# Tracing replacements in a minibinder against an archaeal PIN domain-containing protein

The target is a PIN domain-containing protein from Archaea.

Target sequence: MFLIDTNIFLEIMLQQEKKEKCKRFLRENIGKLKISDFSLHSIGVILFKLGKLDYFGKFIEDILPNIDLLALDIDLYKNLPKIVEEMNLDFDDSYHYLLAKSNKLKIVTMDSDFEKIKDVEIIFL

Starting binder: MESPLRQLRRRIQRAVRRVSPDNRERIIQLFSDFMFLLMIRDDDSDISEAEIRELARALREVLRRAIEEHGLDDEALRSRYERLEAFLA

Folding the sequences together gives this model.
């Protein structure tokens, strides 16, 4: 089961350089895909800033019904400051690390900051 | 093997034959499946643009029957019908 990073979806929707690699991963792993509530919010913020309100509507209607939306258990939020300090990750990365760890998920990302994580499997695209 | 979009053809064909008031959420999900698979498809895939348009027309017919023949005329289904109209235009 895979926790998909925000930028994987944006790469496809905004037709960026690595879109084909991102499409292939999603295509090969249909039924195993998860997204965080944080990533959903981030997609909204980015698309609204770009003036692409219709792209967000399509994400909600077309993409989101095909992936599982996850939220970090509220009881685990208290652990985030320690992770930020000990692993030198920002809030976003620490949230996704803890979400993936607590749900036994593999992280799929293009962000090299995840290279330092050893106890969660990371798939770099 | 067979393209995920081509596999969806069978589900759409069954849906055309089985439209009923009980199927609203399944029809919405079928639309989402089509759009998602279209978005992530291989640009060099074994499914042609003609086949994709044929699927879109079949799905539009599912929505038309739901709306016009089975009393499921609501904003969600009508909006999706209009999206397929635009795709096929």
């Amino acid at each position: 089961m895979f926790l998909i990073d925000t930028n994987i979806f944006l790469e496809i929707m905004l037709q960026q350089e690595k879109k084909e690699k991102c499409k292939r991963f999603l295509r090969e792993n249909i039924g195993k895909l998860k997204i965080s509530d944080f990533s959903l919010h981030s997609i909204g913020v980015i698309l609204f800033k770009l003036g692409k309100l219709d792209y967000f509507g399509k994400f909600i209607e077309d993409i989101l019904p095909n992936i599982d939306l996850l939220a970090l258990d509220i009881d685990l939020y208290k652990n985030l400051p320690k992770i930020v300090e000990e692993m030198n990750l920002d809030f976003d990365d620490s949230y996704h690390y803890l979400l993936a760890k607590s749900n036994k998920l593999k992280i799929v990302t293009m962000d090299s900051d995840f290279e330092k994580i050893k106890d969660v499997e990371i798939i770099f695209l | 093997m067979e393209s995920p979009l081509r596999q969806l053809r069978r589900r759409i064909q069954r849906a055309v034959r089985r439209v009923s008031p009980d199927n609203r959420e399944r029809i919405i999900q079928l639309f989402s499946d089509f759009m998602f698979l279209l978005m992530i498809r291989d640009d060099d895939s074994d499914i042609s643009e003609a086949e994709i348009r044929e699927l879109a027309r079949a799905l539009r017919e599912v929505l038309r029957r739901a709306i016009e023949e089975h009393g499921l005329d609501d904003e969600a289904l009508r909006s999706r019908y209009e999206r397929l109209e635009a795709f096929l235009a």

All structures and binding effects described here are computed predictions, not measurements.

## p.Gln29Glu + p.Phe36Val + p.Arg41Lys

Assuming the binder acquires these three replacements, the complex is predicted to be far less stable. In the parent, here the starting binder, Gln29 hydrogen-bonds to the backbone of target Pro65, Phe36 rests against target Ile63 and Asn66, and Arg41 only grazes the target. The mutant cannot be placed reliably, so its contacts are unknown. Glutamate cannot donate glutamine's hydrogen bond and valine fills less space than phenylalanine, so either could be responsible.

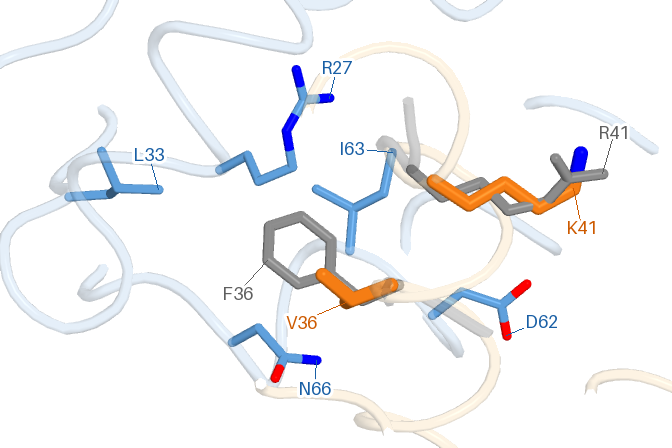
Binder p.Phe36Val + p.Arg41Lys, laid onto the parent's pose near target Arg27, Ile63 and Asn66, with old side chains gray, new ones orange and target residues blue. Only one of the repeated predictions is pictured each time, with dashes for its possible hydrogen bonds; some don't hold up in repeat predictions, and the text doesn't count them.

## p.Met39Leu + p.Ser79Arg

In this binder, p.Met39Leu + p.Ser79Arg boosts predicted binding. Leu39, in helix 2, keeps methionine's hydrophobic contact with target Ile12 and Ile63. In helix 4, Ser79 has no lasting contact, whereas the longer, positive Arg79 forms a salt bridge with target Glu61. That bridge is a plausible source of the gain, although leucine may contribute too. This mutant becomes the parent.

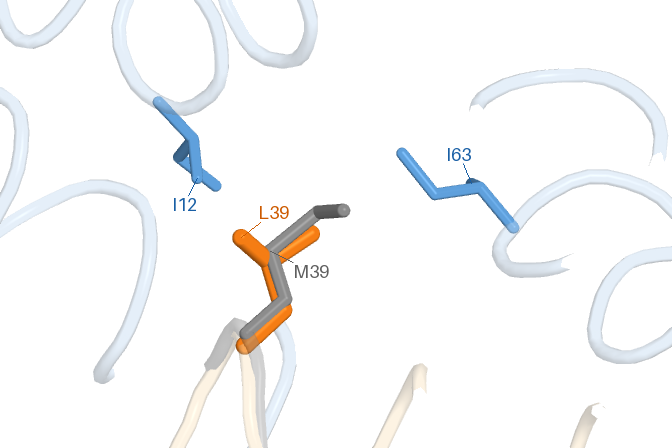
Binder p.Met39Leu beside target Ile12 and Ile63.

## p.Leu8Phe + p.Arg9Phe + p.Asp33Asn

Following these replacements, the modelled complex shows improved binding. In helix 1, Phe8 reaches target Ile30, which Leu8 does not steadily touch, while position 9 stays off the interface. Asn33 hydrogen-bonds to target Asn66, which Asp33 only brushes; an amide can both donate and accept such bonds.

Binder Pro4 and Leu5 also settle against target Glu28 and Arg27, respectively, and binder Asp42 gains a salt bridge to that arginine. Binder Arg79 loses its close packing with target Glu61 but keeps the bridge. The credit cannot be divided, and all three replacements pass into the new parent.

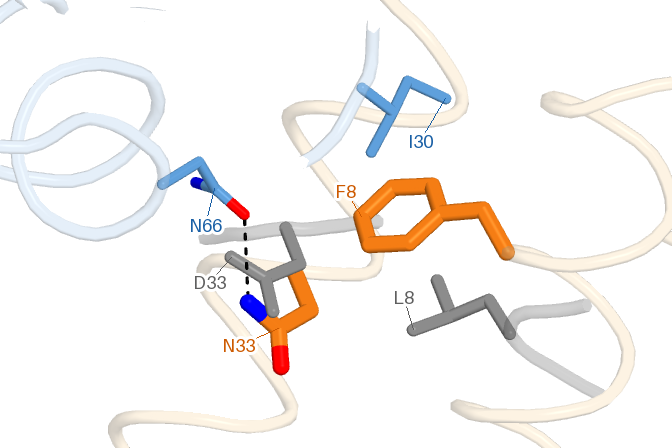
Binder p.Leu8Phe + p.Asp33Asn with target Ile30 and Asn66, the earlier binder laid onto the new pose.

## p.Met1Gly + p.Ile40Leu

For the p.Met1Gly + p.Ile40Leu mutant, the predicted strength of binding persists. Position 1 makes no lasting contact either way. Like isoleucine, Leu40 nestles against target Leu26, Arg27 and Ile30, and its backbone hydrogen-bonds to that arginine. The site seems to accept either isomer, and the parent is kept.

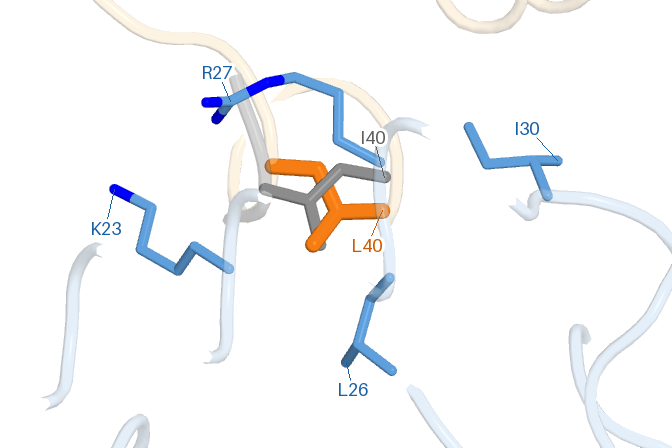
Binder p.Ile40Leu among target Leu26, Arg27 and Ile30.

## p.Leu38Val + p.Ile40Leu + p.Ser45Thr

With these changes, the binder's computed hold is neither tighter nor looser. Position 38 stays clear of the target, and Leu40 preserves isoleucine's contacts. In the loop, Thr45 newly leans on target Arg27, while binder Asp42 loses its packing there and approaches the like-charged target Glu20. Binder Phe31 gains contact with target Glu61. These small shifts may offset one another, and the parent stays.

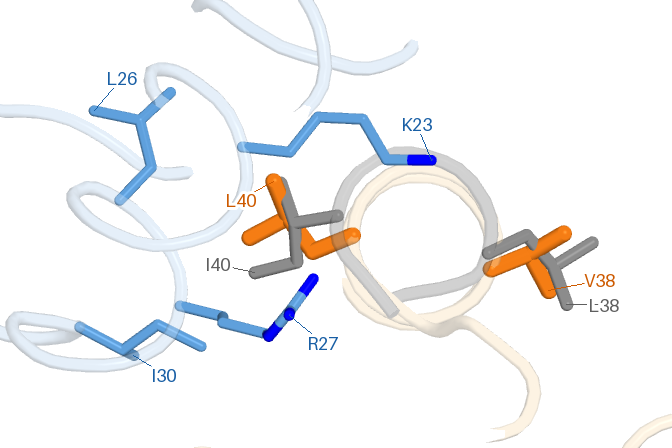
Binder p.Leu38Val + p.Ile40Leu, with target Lys23, Leu26, Arg27 and Ile30.

## p.Leu5Ser + p.Leu39Phe + p.Asp42Ser

Given these replacements, the model would expect essentially unaltered binding. Ser5 still touches target Arg27, and the larger Phe39 adds target Met13 to its hydrophobic neighbours. Ser42 gives up aspartate's salt bridge to target Arg27. Either that bridge matters little or the added packing compensates. Nothing is carried forward.

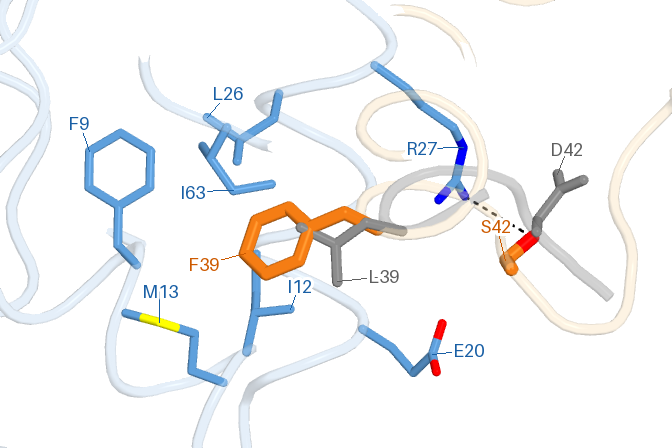
Binder p.Leu39Phe + p.Asp42Ser near target Ile12, Met13, Arg27 and Ile63.

## p.Phe8His + p.Phe36Ala + p.Arg83Ile

If the binder takes on this trio, the complex is expected to be much less stable, and no dependable pose emerges. Histidine makes the partner of target Ile30 more polar, alanine removes the ring against target Ile63 and Asn66, and isoleucine cannot reproduce Arg83's salt bridges to target Glu61 and Asp62. Any of these could matter. The parent is retained.

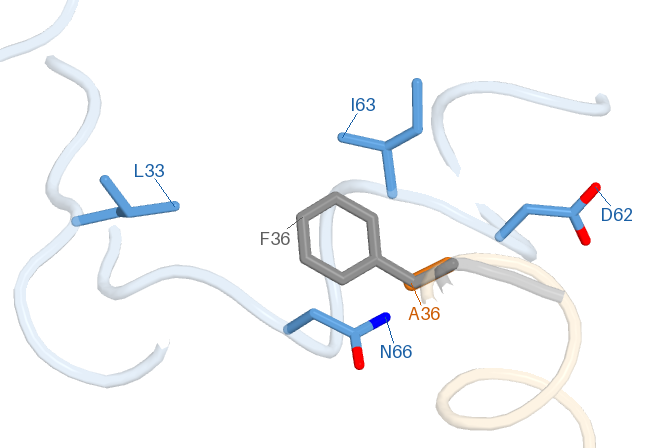
Binder p.Phe36Ala, laid onto the parent's pose near target Leu33, Ile63 and Asn66.

## p.Asn33Ser + p.Leu39Lys + p.Ile40Gly

In this binder, these replacements sharply reduce predicted binding, leaving the pose uncertain. Serine may be too short for Asn33's hydrogen bond to target Asn66. Lys39 would bring a charge to the hydrophobic target Ile12 and Ile63, while Gly40 removes a packing side chain and tends to weaken helices. Their separate effects are unknown, and none is kept.

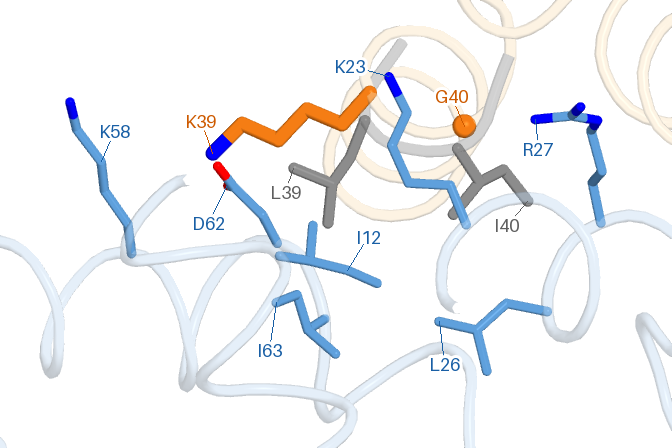
Binder p.Leu39Lys + p.Ile40Gly, laid onto the parent's pose near target Ile12, Leu26, Arg27 and Ile63.

## p.Ile40Leu + p.Arg41Ala

Following p.Ile40Leu + p.Arg41Ala, the complex shows largely unchanged predicted binding. Leu40 again stands in for isoleucine. Arg41 only skims target Lys23 and Arg27, so shortening it to alanine probably costs little. Binder Asp42 loses its packing against target Arg27 and nears target Glu20. The parent stays.

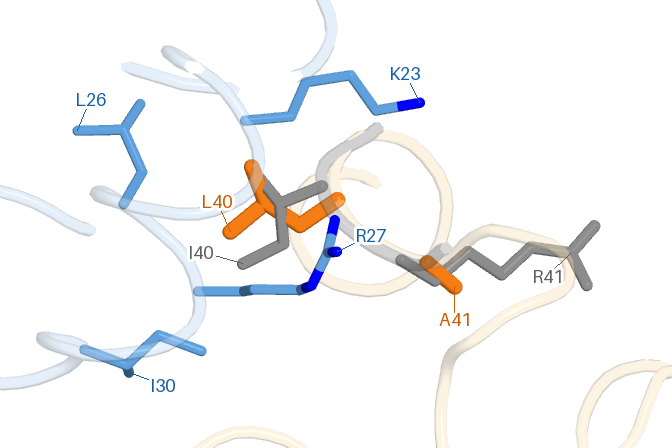
Binder p.Ile40Leu + p.Arg41Ala beside target Lys23, Leu26, Arg27 and Ile30.

## p.Ile40Leu + p.Ser45Thr

For this mutant, the computed strength of binding holds about level, and the parent remains. Leu40 keeps isoleucine's contacts, and binder Asp42 again lies near target Glu20. This time Thr45 makes no lasting contact, suggesting that its earlier touch on target Arg27 is incidental.

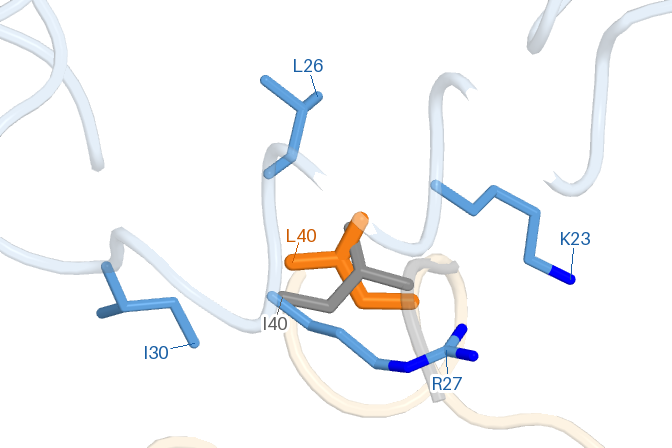
Binder p.Ile40Leu with target Leu26, Arg27 and Ile30.

## p.Phe8Asp + p.Met35Leu + p.Arg80His

With these three changes, the predicted hold on the target is far looser. Asp8 still meets target Ile30, but a carboxylate is a poor partner for a hydrocarbon side chain. Leu35 preserves methionine's contact with target Asp62. His80, shorter and mostly neutral, loses arginine's salt bridge to target Glu61. The changes at 8 and 80 are the likelier causes, and an extra hydrogen bond from binder Ser32 to target Asn66 does not make up the loss. The mutant is dropped.

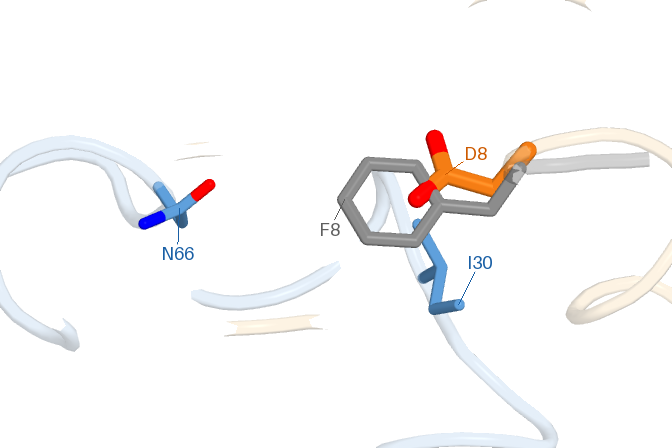
Binder p.Phe8Asp, with target Ile30 and Asn66.

## p.Phe31Leu + p.Asp42Ile

Given p.Phe31Leu + p.Asp42Ile, the model would expect greatly diminished binding. Leu31 loses phenylalanine's faint contact with target Asp62, and Ile42 lies against target Arg27 without a salt bridge. Because the Ser42 mutant loses that bridge at no net cost, the contacts do not readily explain so large a drop. The parent is kept.

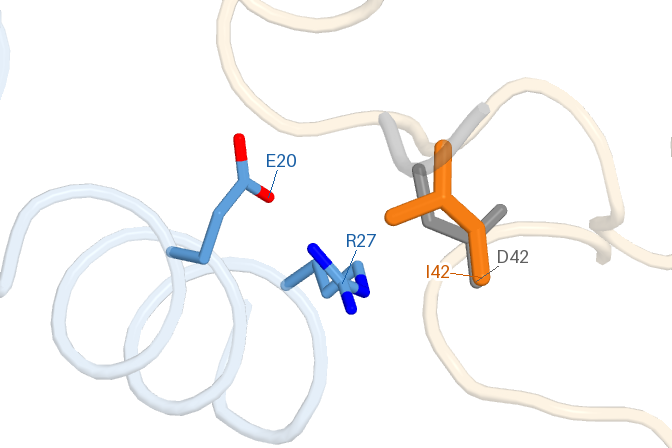
Binder p.Asp42Ile near target Glu20 and Arg27.

## p.Leu39Trp + p.Arg41Tyr

Assuming the binder acquires this pair, the modelled complex is about as stable as before. Trp39 keeps target Ile12 and Ile63 and extends to target Phe9, Met13 and Leu26. Tyr41 gains a backbone hydrogen bond to target Lys23, while binder Asp42 nears target Glu20. The hydrophobic patch apparently has room for a large ring, but more contact brings no net gain here, so the parent stays.

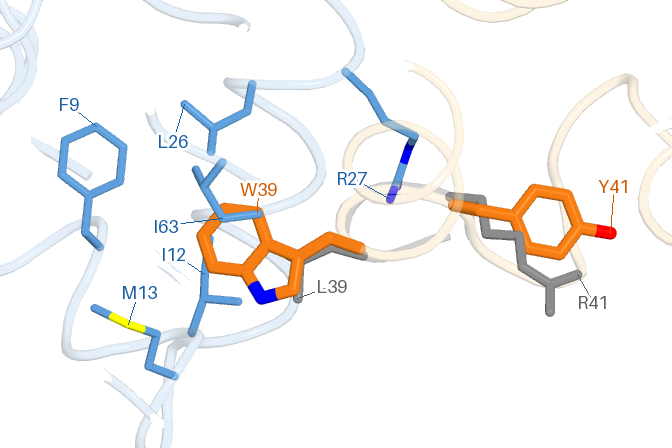
Binder p.Leu39Trp + p.Arg41Tyr with target Phe9, Ile12, Met13, Leu26 and Ile63.

## p.Ser32Arg + p.Ile40Leu

In this binder, p.Ser32Arg + p.Ile40Leu greatly reduces predicted binding. Leu40 is tolerated in other mutants, which points to Arg32. It retains serine's contacts with target Pro65 and Asn66 but loses the hydrogen bond to the backbone of target Glu61. Binder Arg79 also loses its bridge to that glutamate, and binder Leu39 and Asp42 no longer sit snugly against target Ile12 and Arg27. A bulky residue here may push the binder out of position. The parent is retained.

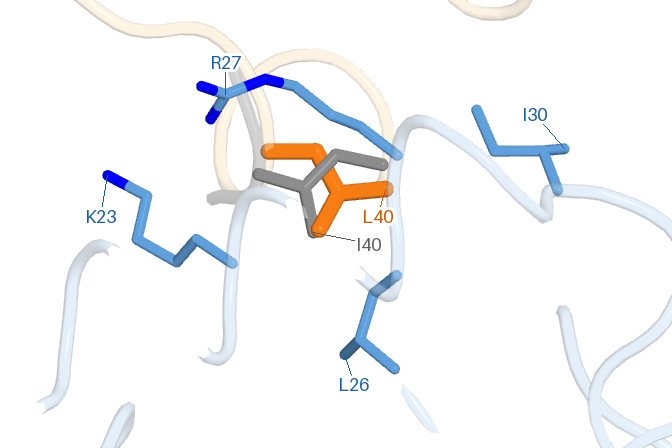
Binder p.Ile40Leu beside target Lys23, Leu26, Arg27 and Ile30.

## p.Phe8Leu + p.Leu39Ala

Following these replacements, the computed complex shows severely impaired binding. Leu8 still touches target Ile30, but Ala39 loses target Ile63 and scarcely reaches target Ile12. An underfilled hydrophobic patch is a likely cause, although losing the ring at position 8 may add to it. Neither is carried forward.

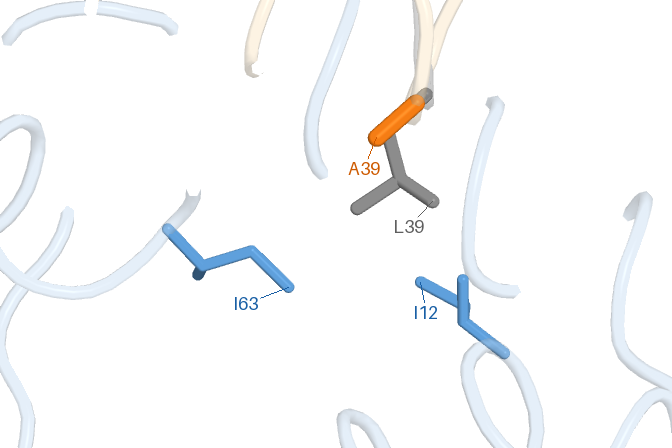
Binder p.Leu39Ala facing target Ile12 and Ile63.

## p.Glu25Ala + p.Ile40Leu + p.Phe87Leu

For this mutant, the predicted strength of binding stays much the same. Binder positions 25 and 87 lie off the interface before and after, Leu40 preserves isoleucine's contacts, and binder Asp42 again approaches target Glu20. The parent remains.

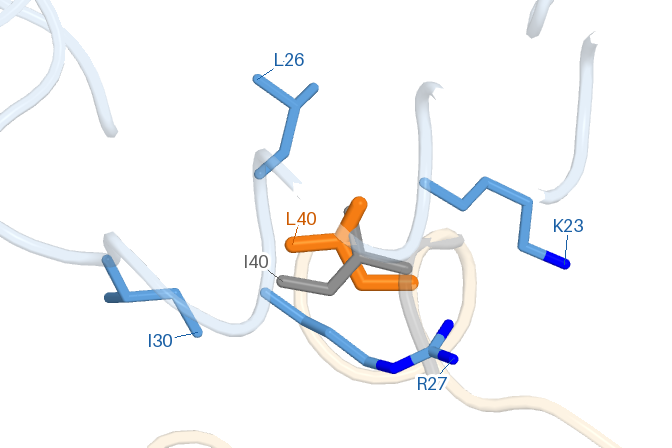
Binder p.Ile40Leu against target Leu26, Arg27 and Ile30.

## p.Phe8Arg + p.Phe31Met + p.Arg83Met

With these changes, the binder's modelled hold is looser. Arg8 still contacts target Ile30, perhaps through its hydrocarbon stem. Met31 loses a marginal contact, and Met83 abandons the salt bridges to target Glu61 and Asp62, a plausible cost. Elsewhere, binder Phe36 takes over from Ile40 against target Ile30, and binder Ser32 gains a hydrogen bond to target Asn66. The parent is kept.

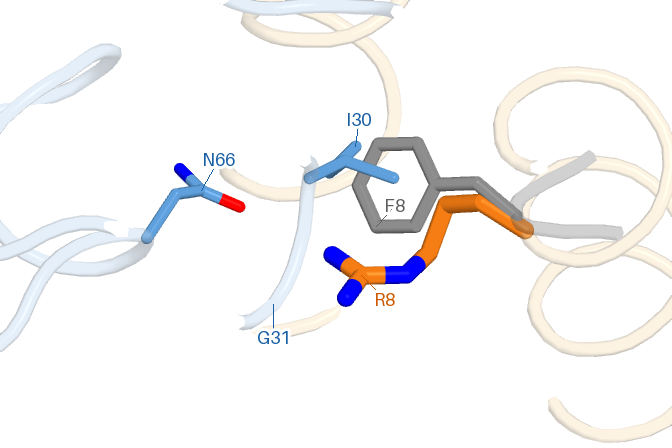
Binder p.Phe8Arg with target Ile30, Gly31 and Asn66.

## p.Pro4Glu + p.Leu5Tyr + p.Ile40Tyr

Given these replacements, the model would expect much weaker binding. Glu4 trades contact with target Glu28 for a salt bridge to target Lys32, and Tyr5 stays against target Arg27. Tyr40 keeps target Leu26 and the backbone hydrogen bond, but its side chain shifts from target Arg27 and Ile30 to Lys23 and Ile63. Binder Leu39 loses target Ile12, and binder Asp42 loses its packing against target Arg27. Crowding by Tyr40 may be responsible, though it is not tested alone. The parent stands.

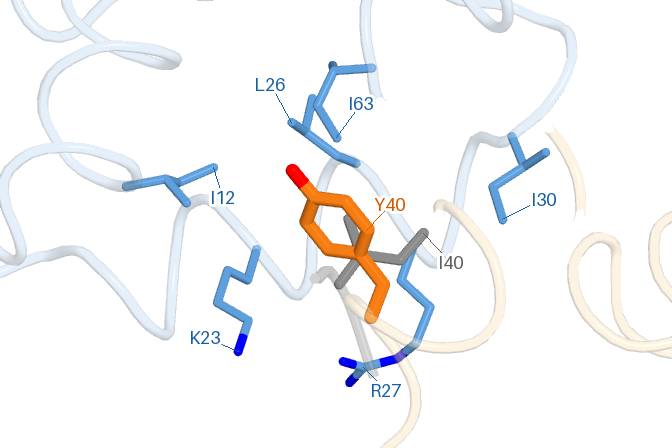
Binder p.Ile40Tyr among target Lys23, Leu26, Arg27, Ile30 and Ile63.

## The final design

The best design carries p.Leu8Phe + p.Arg9Phe + p.Asp33Asn + p.Met39Leu + p.Ser79Arg. It is predicted to bind far better than the starting binder, with a confidently modelled interface.

Final binder: MESPLRQFFRRIQRAVRRVSPDNRERIIQLFSNFMFLLLIRDDDSDISEAEIRELARALREVLRRAIEEHGLDDEALRRRYERLEAFLA

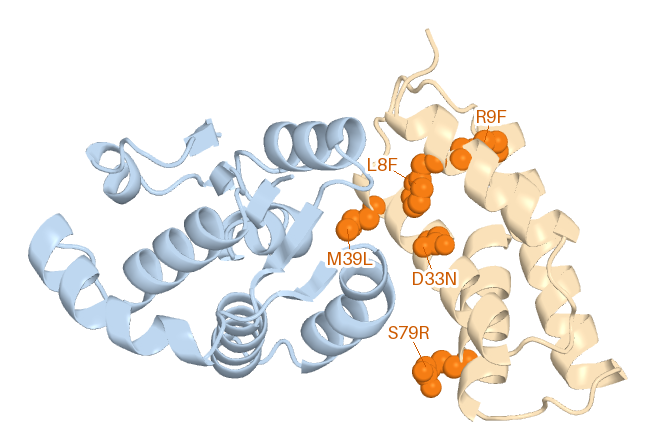
The whole final complex, with the target pale blue, the binder pale orange and side chains that differ from the start as orange spheres.

## What this target wants

The predictions favor a hydrophobic core on binder helix 2: Phe36 against target Ile63 and Asn66, leucine or an aromatic residue at 39 against target Ile12 and Ile63, and isoleucine or leucine at 40 against target Leu26, Arg27 and Ile30. Helix 1 extends this surface with Phe8 on target Ile30.

Around that core, they favor the small, hydrogen-bonding Ser32 by the backbone of target Glu61, and Asn33 facing target Asn66. Binder Arg79, Arg80 and Arg83 supply positive charge to target Glu61, with Arg83 also reaching target Asp62.

Predicted binding falls in mutants that shrink binder position 36, put alanine or lysine at 39, glycine or tyrosine at 40, or arginine at 32. It also falls when Phe8, Phe31, Arg80 or Arg83 is replaced, and in the Ile42 mutant. These changes are best avoided, although each comes with other replacements, so its individual cost remains an inference.